Biochemist: A tyrosine sits in a loop just past one of this target's helices, with an antibody Fv modelled against it. The target is a PqqD family protein from Hyphomicrobiaceae: MLHRTVPRQAFGFFTEEMDGESVLFRLGRPKAIHLNETAALIWKLSDGTRSVQDLIDFLKAEYPDAQSDVEVDVERAVADLMRVGALLSTEAKSATP

The starting Fv, numbered sequentially along each chain, is: VH: QVQLQQSDAELVKPGASVKISCKASGYTFKLPFMHWVKQKPEQGLEWIGYIITGSGVTKYNEKFKGKATLTADKSSSTAYMQLNSLTSEDSAVYFCKMGPKSYWGQGTTLTVSS VL: DIVMTQSQKFMSTSLGNRVSVTCKASQNIRRRVAWFQQKPGQSPKTLIYSAGTRQSGVPDRFTGSGSGTDFTLTINNVQSEDLAEYFCQQYYTFRRTFGGGTKLEIK

Modelled complex:
């Protein structure tokens, strides 16, 4: 389930920030990928310590009047970044032995 | 109940640096955004940037890149803003603010006087 | 950047009157607007968030309305303590932007 996934930045990707806009580059490739504000933040927070559910919960606290929109936006951002190989996935640790 | 307590007013000379603190309490957010805002008479409110205090992630208004540096001490729930190479244009009241409901600190007055 | 415009820089009214402060966003920000009151020598205080939700402790004579691009703060039965400057702010983006402010004078 995507919500249990723990995303982590893949090696060889980096971002540049230009006046509120973020652009993602792949090392050795000329084409840049534009990131909206949510995707850029998800990228910065994806250090392998936070599940997708943690990211959703974090942003829901910031937008209490737009709960369902936040969930969809986070899911889309993570899915898109994984599709291009910029985020790698692991499962959240099981609580049961 | 979120409460933000800022450090005292500063009187400093041009060219110096200053570090303004903002201690937060009463919140339950794991990754709170701490925003910093500058207010000069006649110029209104300017957004300087934010720091997500639990992660150290920052974002700056381009106008303040190189002028302001945002840091945080997670263990003390304290955010800091350092202002460098001070000039009279930096004389203002600086506020921290947190959350979408915008809890504001009391403000820190900075006076840069030659 | 999302530009927040308060076209009324100054307003003057009498005690007991009703006043409306307007704010226009340069793009659709849904209902992600807050209104602040700043009395002379004080820090801003939040009156309204989510376009129309009053912050705890704010008198019910303060109401907010609007969505999309056009937002209004209404003060009913204006009191002497309402002498202040009023700002809107968008929080549709994490980069906050503020209206230029509207100073309310009470005759």
């Amino acid at each position: 389930m995507l919500h249990r996934t723990v995303p982590r930045q893949a090696f060889g990707f980096f971002t540049e920030e230009m006046d509120g806009e973020s652009v993602l580059f792949r090392l050795g490739r000329p084409k840049a990928i534009h990131l909206n504000e949510t995707a850029a933040l998800i990228w910065k927070l994806s250090d392998g310590t936070r599940s997708v559910q943690d990211l959703i919960d974090f942003l829901k606290a910031e937008y209490p009047d737009a709960q369902s929109d936040v969930e969809v936006d986070v899911e889309r951002a993570v899915a898109d970044l994984m599709r291009v190989g910029a985020l790698l996935s692991t499962e959240a640790k099981s609580a049961t032995p | 109940q979120v409460q933000l307590q800022q450090s005292d007013a500063e009187l400093v000379k041009p060219g110096a640096s200053v570090k303004i603190s903002c201690k937060a309490s009463g919140y339950t957010f794991k990754l709170p955004f701490m925003h910093w805002v500058k207010q000069k008479p006649e110029q209104g409110l300017e957004w300087i940037g934010y720091i997500i205090t639990g992660s150290g992630v920052t974002k700056y208004n381009e106008k303040f890149k190189g002028k302001a540096t945002l840091t945080a001490d997670k263990s003390s729930s304290t955010a800091y803003m350092q202002l460098n190479s001070l000039t009279s244009e930096d004389s203002a009241v600086y506020f921290c603010k947190m959350g979408p409901k915008s809890y504001w600190g009391q403000g820190t007055t900075l006076t840069v006087s030659s | 950047d999302i530009v927040m415009t308060q076209s009324q820089k100054f307003m003057s009214t009498s005690l007991g009157n009703r006043v409306s402060v307007t704010c226009k966003a340069s793009q659709n920000i849904r209902r992600r607007v807050a209104w602040f009151q700043q009395k002379p020598g004080q820090s801003p205080k939040t009156l309204i968030y989510s376009a129309g939700t009053r912050q705890s402790g704010v008198p019910d004579r303060f109401t907010g309305s609007g969505s999309g691009t056009d937002f209004t703060l209404t003060i009913n039965n204006v009191q002497s303590e309402d002498l202040a400057e009023y700002f809107c702010q968008q929080y549709y983006t994490f980069r906050r932007t503020f209206g230029g402010g509207t100073k309310l004078e009470i005759k």

Structural biologist: That tyrosine is the target's Tyr63, and the light chain gathers around it. The heavy chain covers the target's helical Leu41 and Phe58. All structures and outcomes here come from computational prediction, with nothing measured. Each round is compared with the template, the best design so far.

Biochemist: Do asparagine in place of heavy-chain Ile52 and tyrosine in place of light-chain Phe94 make binding less effective?

Structural biologist: Yes, far less effective, by prediction. In the template, heavy-chain Ile52 rests on the target's Leu41 and Phe58, and light-chain Phe94 lies among its Leu41, Leu59 and Tyr63. The variant has no reliable placement. Both mutations bring polar groups to greasy surfaces, so either could be responsible.

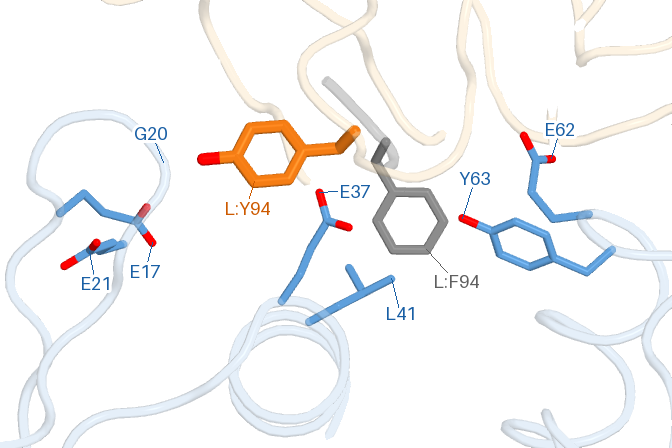
Tyrosine in place of light-chain Phe94, overlaid on the template's pose near the target's Glu37, Leu41 and Tyr63, with the old side chain gray, the new orange and the target's residues blue. Throughout, dashed lines are the polar contacts of just the one model drawn; a bond that most other predictions lack is treated as absent in the text.

Biochemist: Does arginine in place of heavy-chain Lys101 improve recognition?

Structural biologist: No, predicted recognition is essentially unaffected. The lysine, in CDR-H3, has no consistent partner, and arginine only grazes the target's Pro64 while keeping the same charge. Lysine stays.

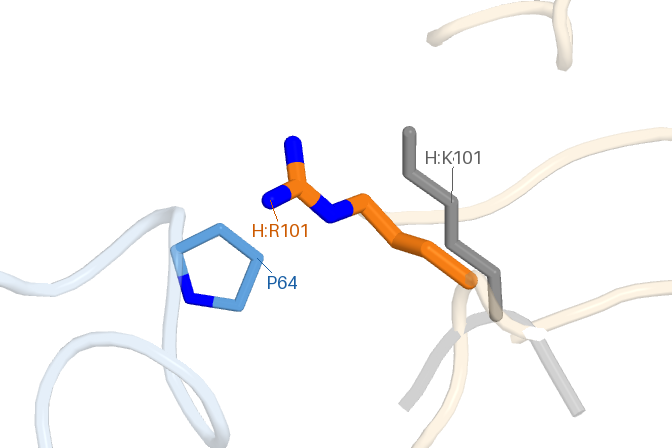
Arginine in place of heavy-chain Lys101, with the target's Pro64.

Biochemist: What do valine in place of heavy-chain Leu31 and arginine in place of heavy-chain Phe33 mean for engagement?

Structural biologist: Probably much weaker engagement. Both original CDR-H1 residues lean on the target's Phe58, with the phenylalanine also reaching its Leu41. The variant cannot be placed confidently. Valine shortens one side chain and arginine brings charge to a hydrophobic patch, but their effects are inseparable here.

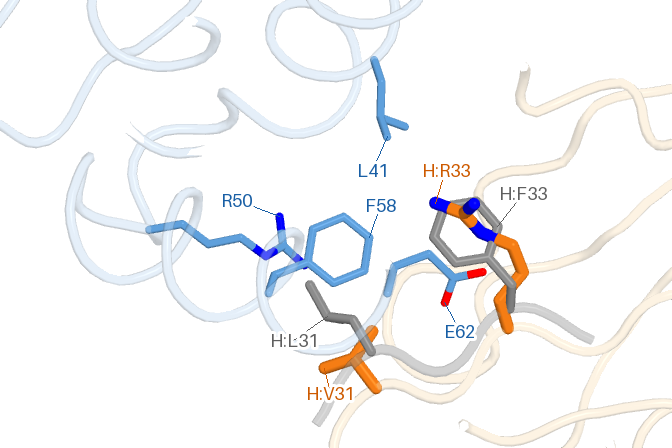
Valine and arginine in place of heavy-chain Leu31 and Phe33, overlaid on the template's pose beside the target's Leu41, Arg50, Phe58 and Glu62.

Biochemist: Is tyrosine in place of heavy-chain Ser55 harmful or helpful?

Structural biologist: Neither, the prediction suggests. Serine in CDR-H2 just brushes the target's Leu45 and Arg50, whereas tyrosine settles against both and Phe58. Heavy-chain Pro32 gains a contact too, but heavy-chain Phe29, Leu31 and Val57 lose some. Gains and losses may cancel, and serine remains.

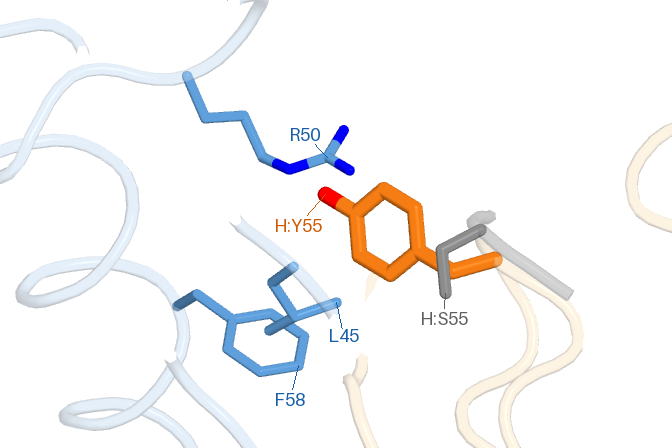
Tyrosine in place of heavy-chain Ser55, with the target's Leu45, Arg50 and Phe58.

Biochemist: Does lysine in place of heavy-chain Phe29 leave the binder less effective?

Structural biologist: No, it is predicted to be more effective, and this becomes the template. Both side chains lie against the target's Ala61, so the contacts don't explain the gain. Lysine may suit the acidic surroundings, although no new salt bridge appears.

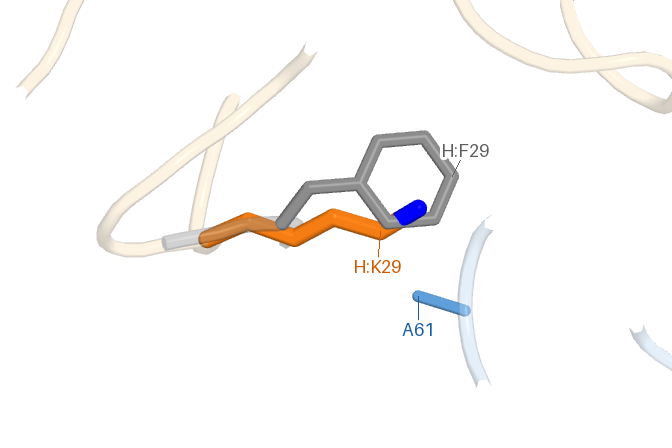
Lysine in place of heavy-chain Phe29, with the target's Ala61.

Biochemist: Do tyrosine in place of light-chain Phe94 and lysine in place of light-chain Arg95 confer better recognition?

Structural biologist: No, predicted recognition worsens sharply. Both template residues, in CDR-L3, make backbone hydrogen bonds with the target's Glu37, and the variant has no dependable pose. That tyrosine has now appeared in two heavy losses, so its hydroxyl may fit poorly beside the target's leucines, but it is never tested alone.

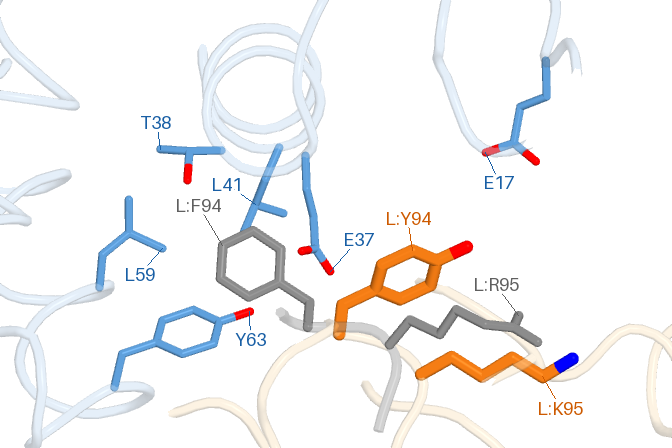
Tyrosine and lysine in place of light-chain Phe94 and Arg95, with the target's Glu37, Leu41, Leu59 and Tyr63.

Biochemist: Predict the consequence of phenylalanine in place of light-chain Tyr92.

Structural biologist: Probably no change in engagement. The backbone hydrogen bond with the target's Tyr63 fades to a glancing contact, so neither that bond nor the hydroxyl seems essential. The template keeps tyrosine.

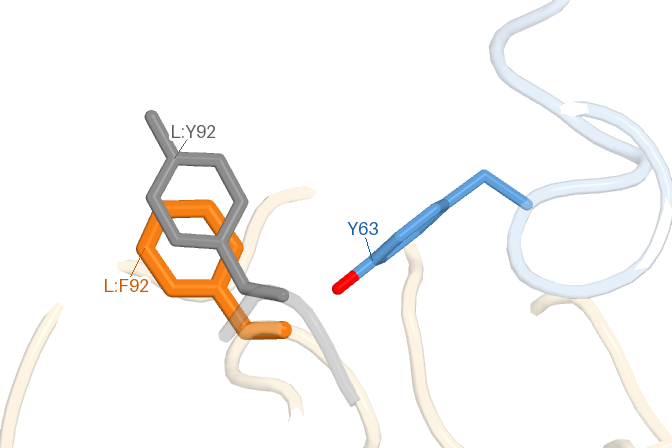
Phenylalanine in place of light-chain Tyr92, with the target's Tyr63.

Biochemist: Does proline in place of light-chain Tyr91 harm or help?

Structural biologist: It harms predicted binding severely. The tyrosine lies against the target's Tyr63 and makes a backbone hydrogen bond with it, while proline hardly reaches it. Light-chain Phe94 picks up such a bond, but heavy-chain Lys101 and light-chain Tyr49 lose hold of the target's Pro64. The missing ring, proline's constrained backbone, or both could matter.

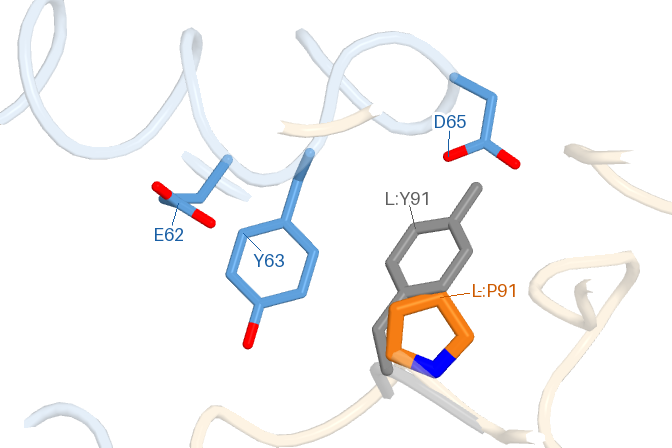
Proline in place of light-chain Tyr91, with the target's Glu62, Tyr63 and Asp65.

Biochemist: Is the binder less effective with tyrosine in place of heavy-chain Phe33?

Structural biologist: Yes, far less, according to the prediction. Phenylalanine nestles among the target's Leu41, Phe58, Leu59 and Glu62, and with one added hydroxyl no convincing pose emerges. I infer a snug, largely nonpolar site, which would also fit the earlier loss involving arginine here.

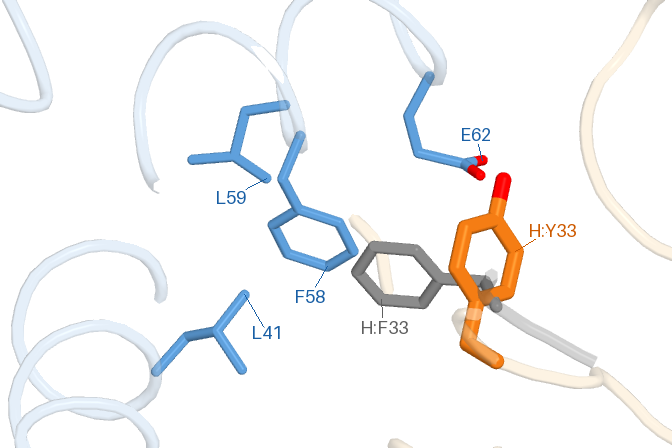
Tyrosine in place of heavy-chain Phe33, overlaid on the template's pose among the target's Leu41, Phe58, Leu59 and Glu62.

Biochemist: Does recognition improve with tyrosine in place of light-chain Arg30?

Structural biologist: No, it is predicted to worsen. This CDR-L1 arginine forms a salt bridge with the target's Asp69, whereas neutral tyrosine finds no lasting partner. Smaller contacts shift elsewhere, but losing the charge pair is the likeliest cause.

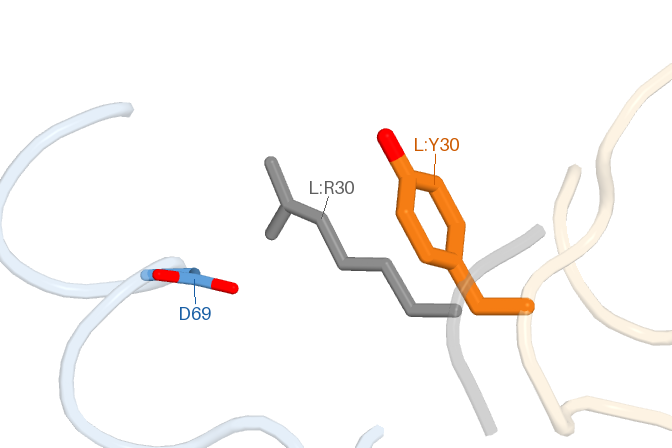
Tyrosine in place of light-chain Arg30, with the target's Asp69.

Biochemist: What happens to engagement with valine in place of light-chain Tyr91?

Structural biologist: It probably becomes much weaker. Like proline, valine scarcely meets the target's Tyr63 and loses the hydrogen bond. Heavy-chain Ile52 also slips off the target's Leu41. Since valine has an ordinary backbone, the missing aromatic bulk better explains both results.

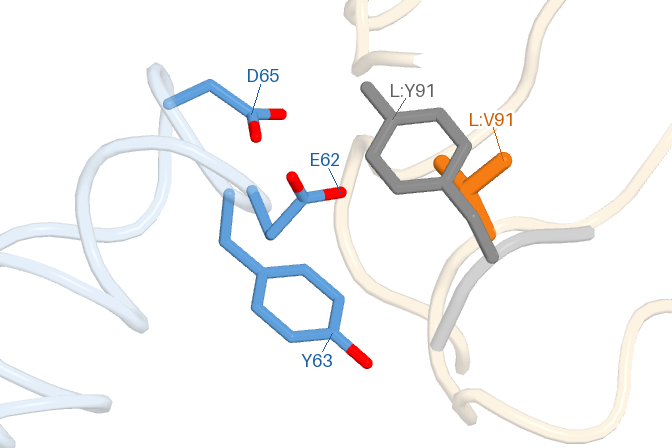
Valine in place of light-chain Tyr91, with the target's Glu62, Tyr63 and Asp65.

Biochemist: Is tryptophan in place of heavy-chain Val57 helpful or harmful?

Structural biologist: Harmful, as modelled. Valine touches both Lys44 and Leu45 on a target helix, while tryptophan keeps only Lys44. The large ring presumably cannot tuck in where a compact side chain does.

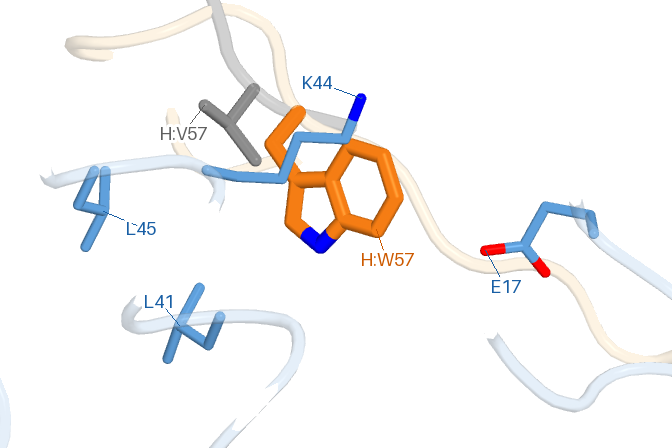
Tryptophan in place of heavy-chain Val57, with the target's Leu41, Lys44 and Leu45.

Biochemist: Do tyrosine in place of heavy-chain Pro32 and arginine in place of heavy-chain Lys101 reduce the binder's effectiveness?

Structural biologist: No, predicted binding is far better, and both enter the template. Proline has no steady contact, and tyrosine lightly touches the target's Phe58. Arginine skims the target's Pro64, which lysine presses against in this template. Heavy-chain Gly54 gains a backbone hydrogen bond with the target's Arg50. Arginine alone was neutral on the earlier template, which points toward the tyrosine, perhaps reshaping CDR-H1, though the two may cooperate.

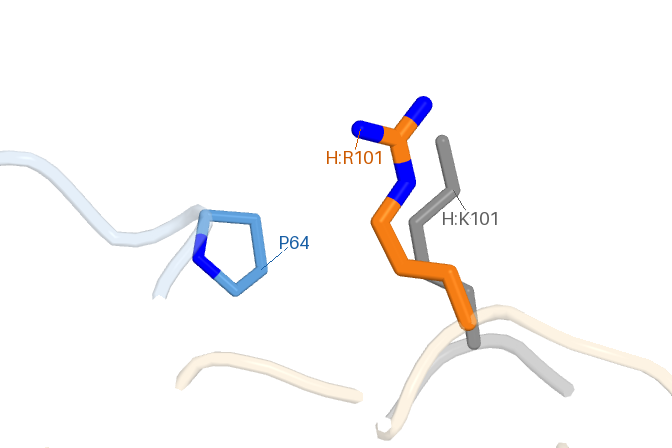
Arginine in place of heavy-chain Lys101, with the target's Pro64.

Biochemist: Does asparagine in place of light-chain Arg32 give improved recognition?

Structural biologist: No, computed recognition falls steeply. Both residues lie against the target's Tyr63, so the contacts alone don't account for it. Arginine's length and positive charge may matter near the target's Asp65 and Asp69.

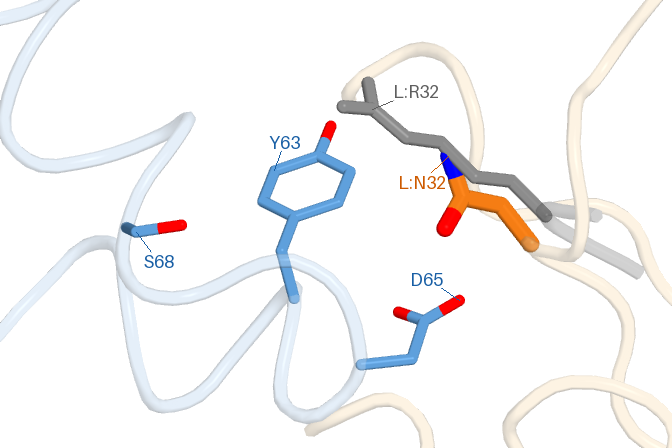
Asparagine in place of light-chain Arg32, with the target's Tyr63, Asp65 and Ser68.

Biochemist: How does phenylalanine in place of light-chain Tyr49 affect engagement?

Structural biologist: Probably very little. This framework residue loses its faint touch on the target's Pro64, while light-chain Arg32 gains a salt bridge with the target's Asp69. The hydroxyl seems dispensable, but with no overall gain the template stands.

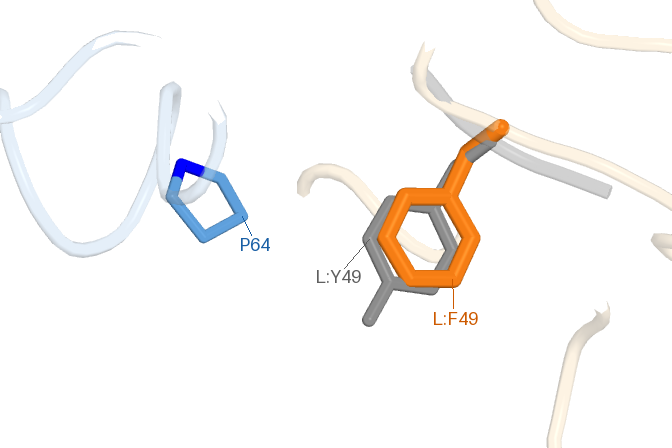
Phenylalanine in place of light-chain Tyr49, with the target's Pro64.

Biochemist: Which design comes out best overall?

Structural biologist: The one carrying heavy-chain Lys29, Tyr32 and Arg101. It is predicted to bind far better than the start, with moderate confidence in its interface: VH: QVQLQQSDAELVKPGASVKISCKASGYTKKLYFMHWVKQKPEQGLEWIGYIITGSGVTKYNEKFKGKATLTADKSSSTAYMQLNSLTSEDSAVYFCKMGPRSYWGQGTTLTVSS VL: DIVMTQSQKFMSTSLGNRVSVTCKASQNIRRRVAWFQQKPGQSPKTLIYSAGTRQSGVPDRFTGSGSGTDFTLTINNVQSEDLAEYFCQQYYTFRRTFGGGTKLEIK

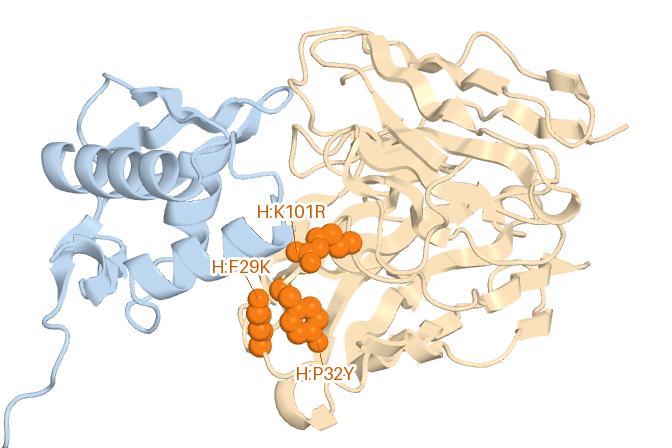
The final complex, with the target pale blue, the binder pale orange and side chains differing from the start as orange spheres.

Biochemist: So what does this target want from a binder?

Structural biologist: The predictions favor nonpolar coverage of its helices. Heavy-chain Leu31, Phe33 and Ile52 meet the target's Phe58, compact heavy-chain Val57 fits against its Lys44 and Leu45, and light-chain Phe94 spans its Leu41, Leu59 and Tyr63. That target tyrosine also favors the aromatic light-chain Tyr91 and the long, basic light-chain Arg32.

Around this core, the predictions favor positive charge: heavy-chain Lys59 pairs with the target's Glu17, and light-chain Arg96 with its Glu62. Light-chain Arg30 is worth keeping, though its salt bridge is not a steady feature of the final model. The predicted gains come at the margins, from heavy-chain Lys29 and from heavy-chain Tyr32 together with Arg101.

They argue against a hydroxyl on heavy-chain Phe33 and possibly light-chain Phe94, a small side chain replacing light-chain Tyr91, a bulky one replacing heavy-chain Val57, and neutral replacements for light-chain Arg30 or Arg32.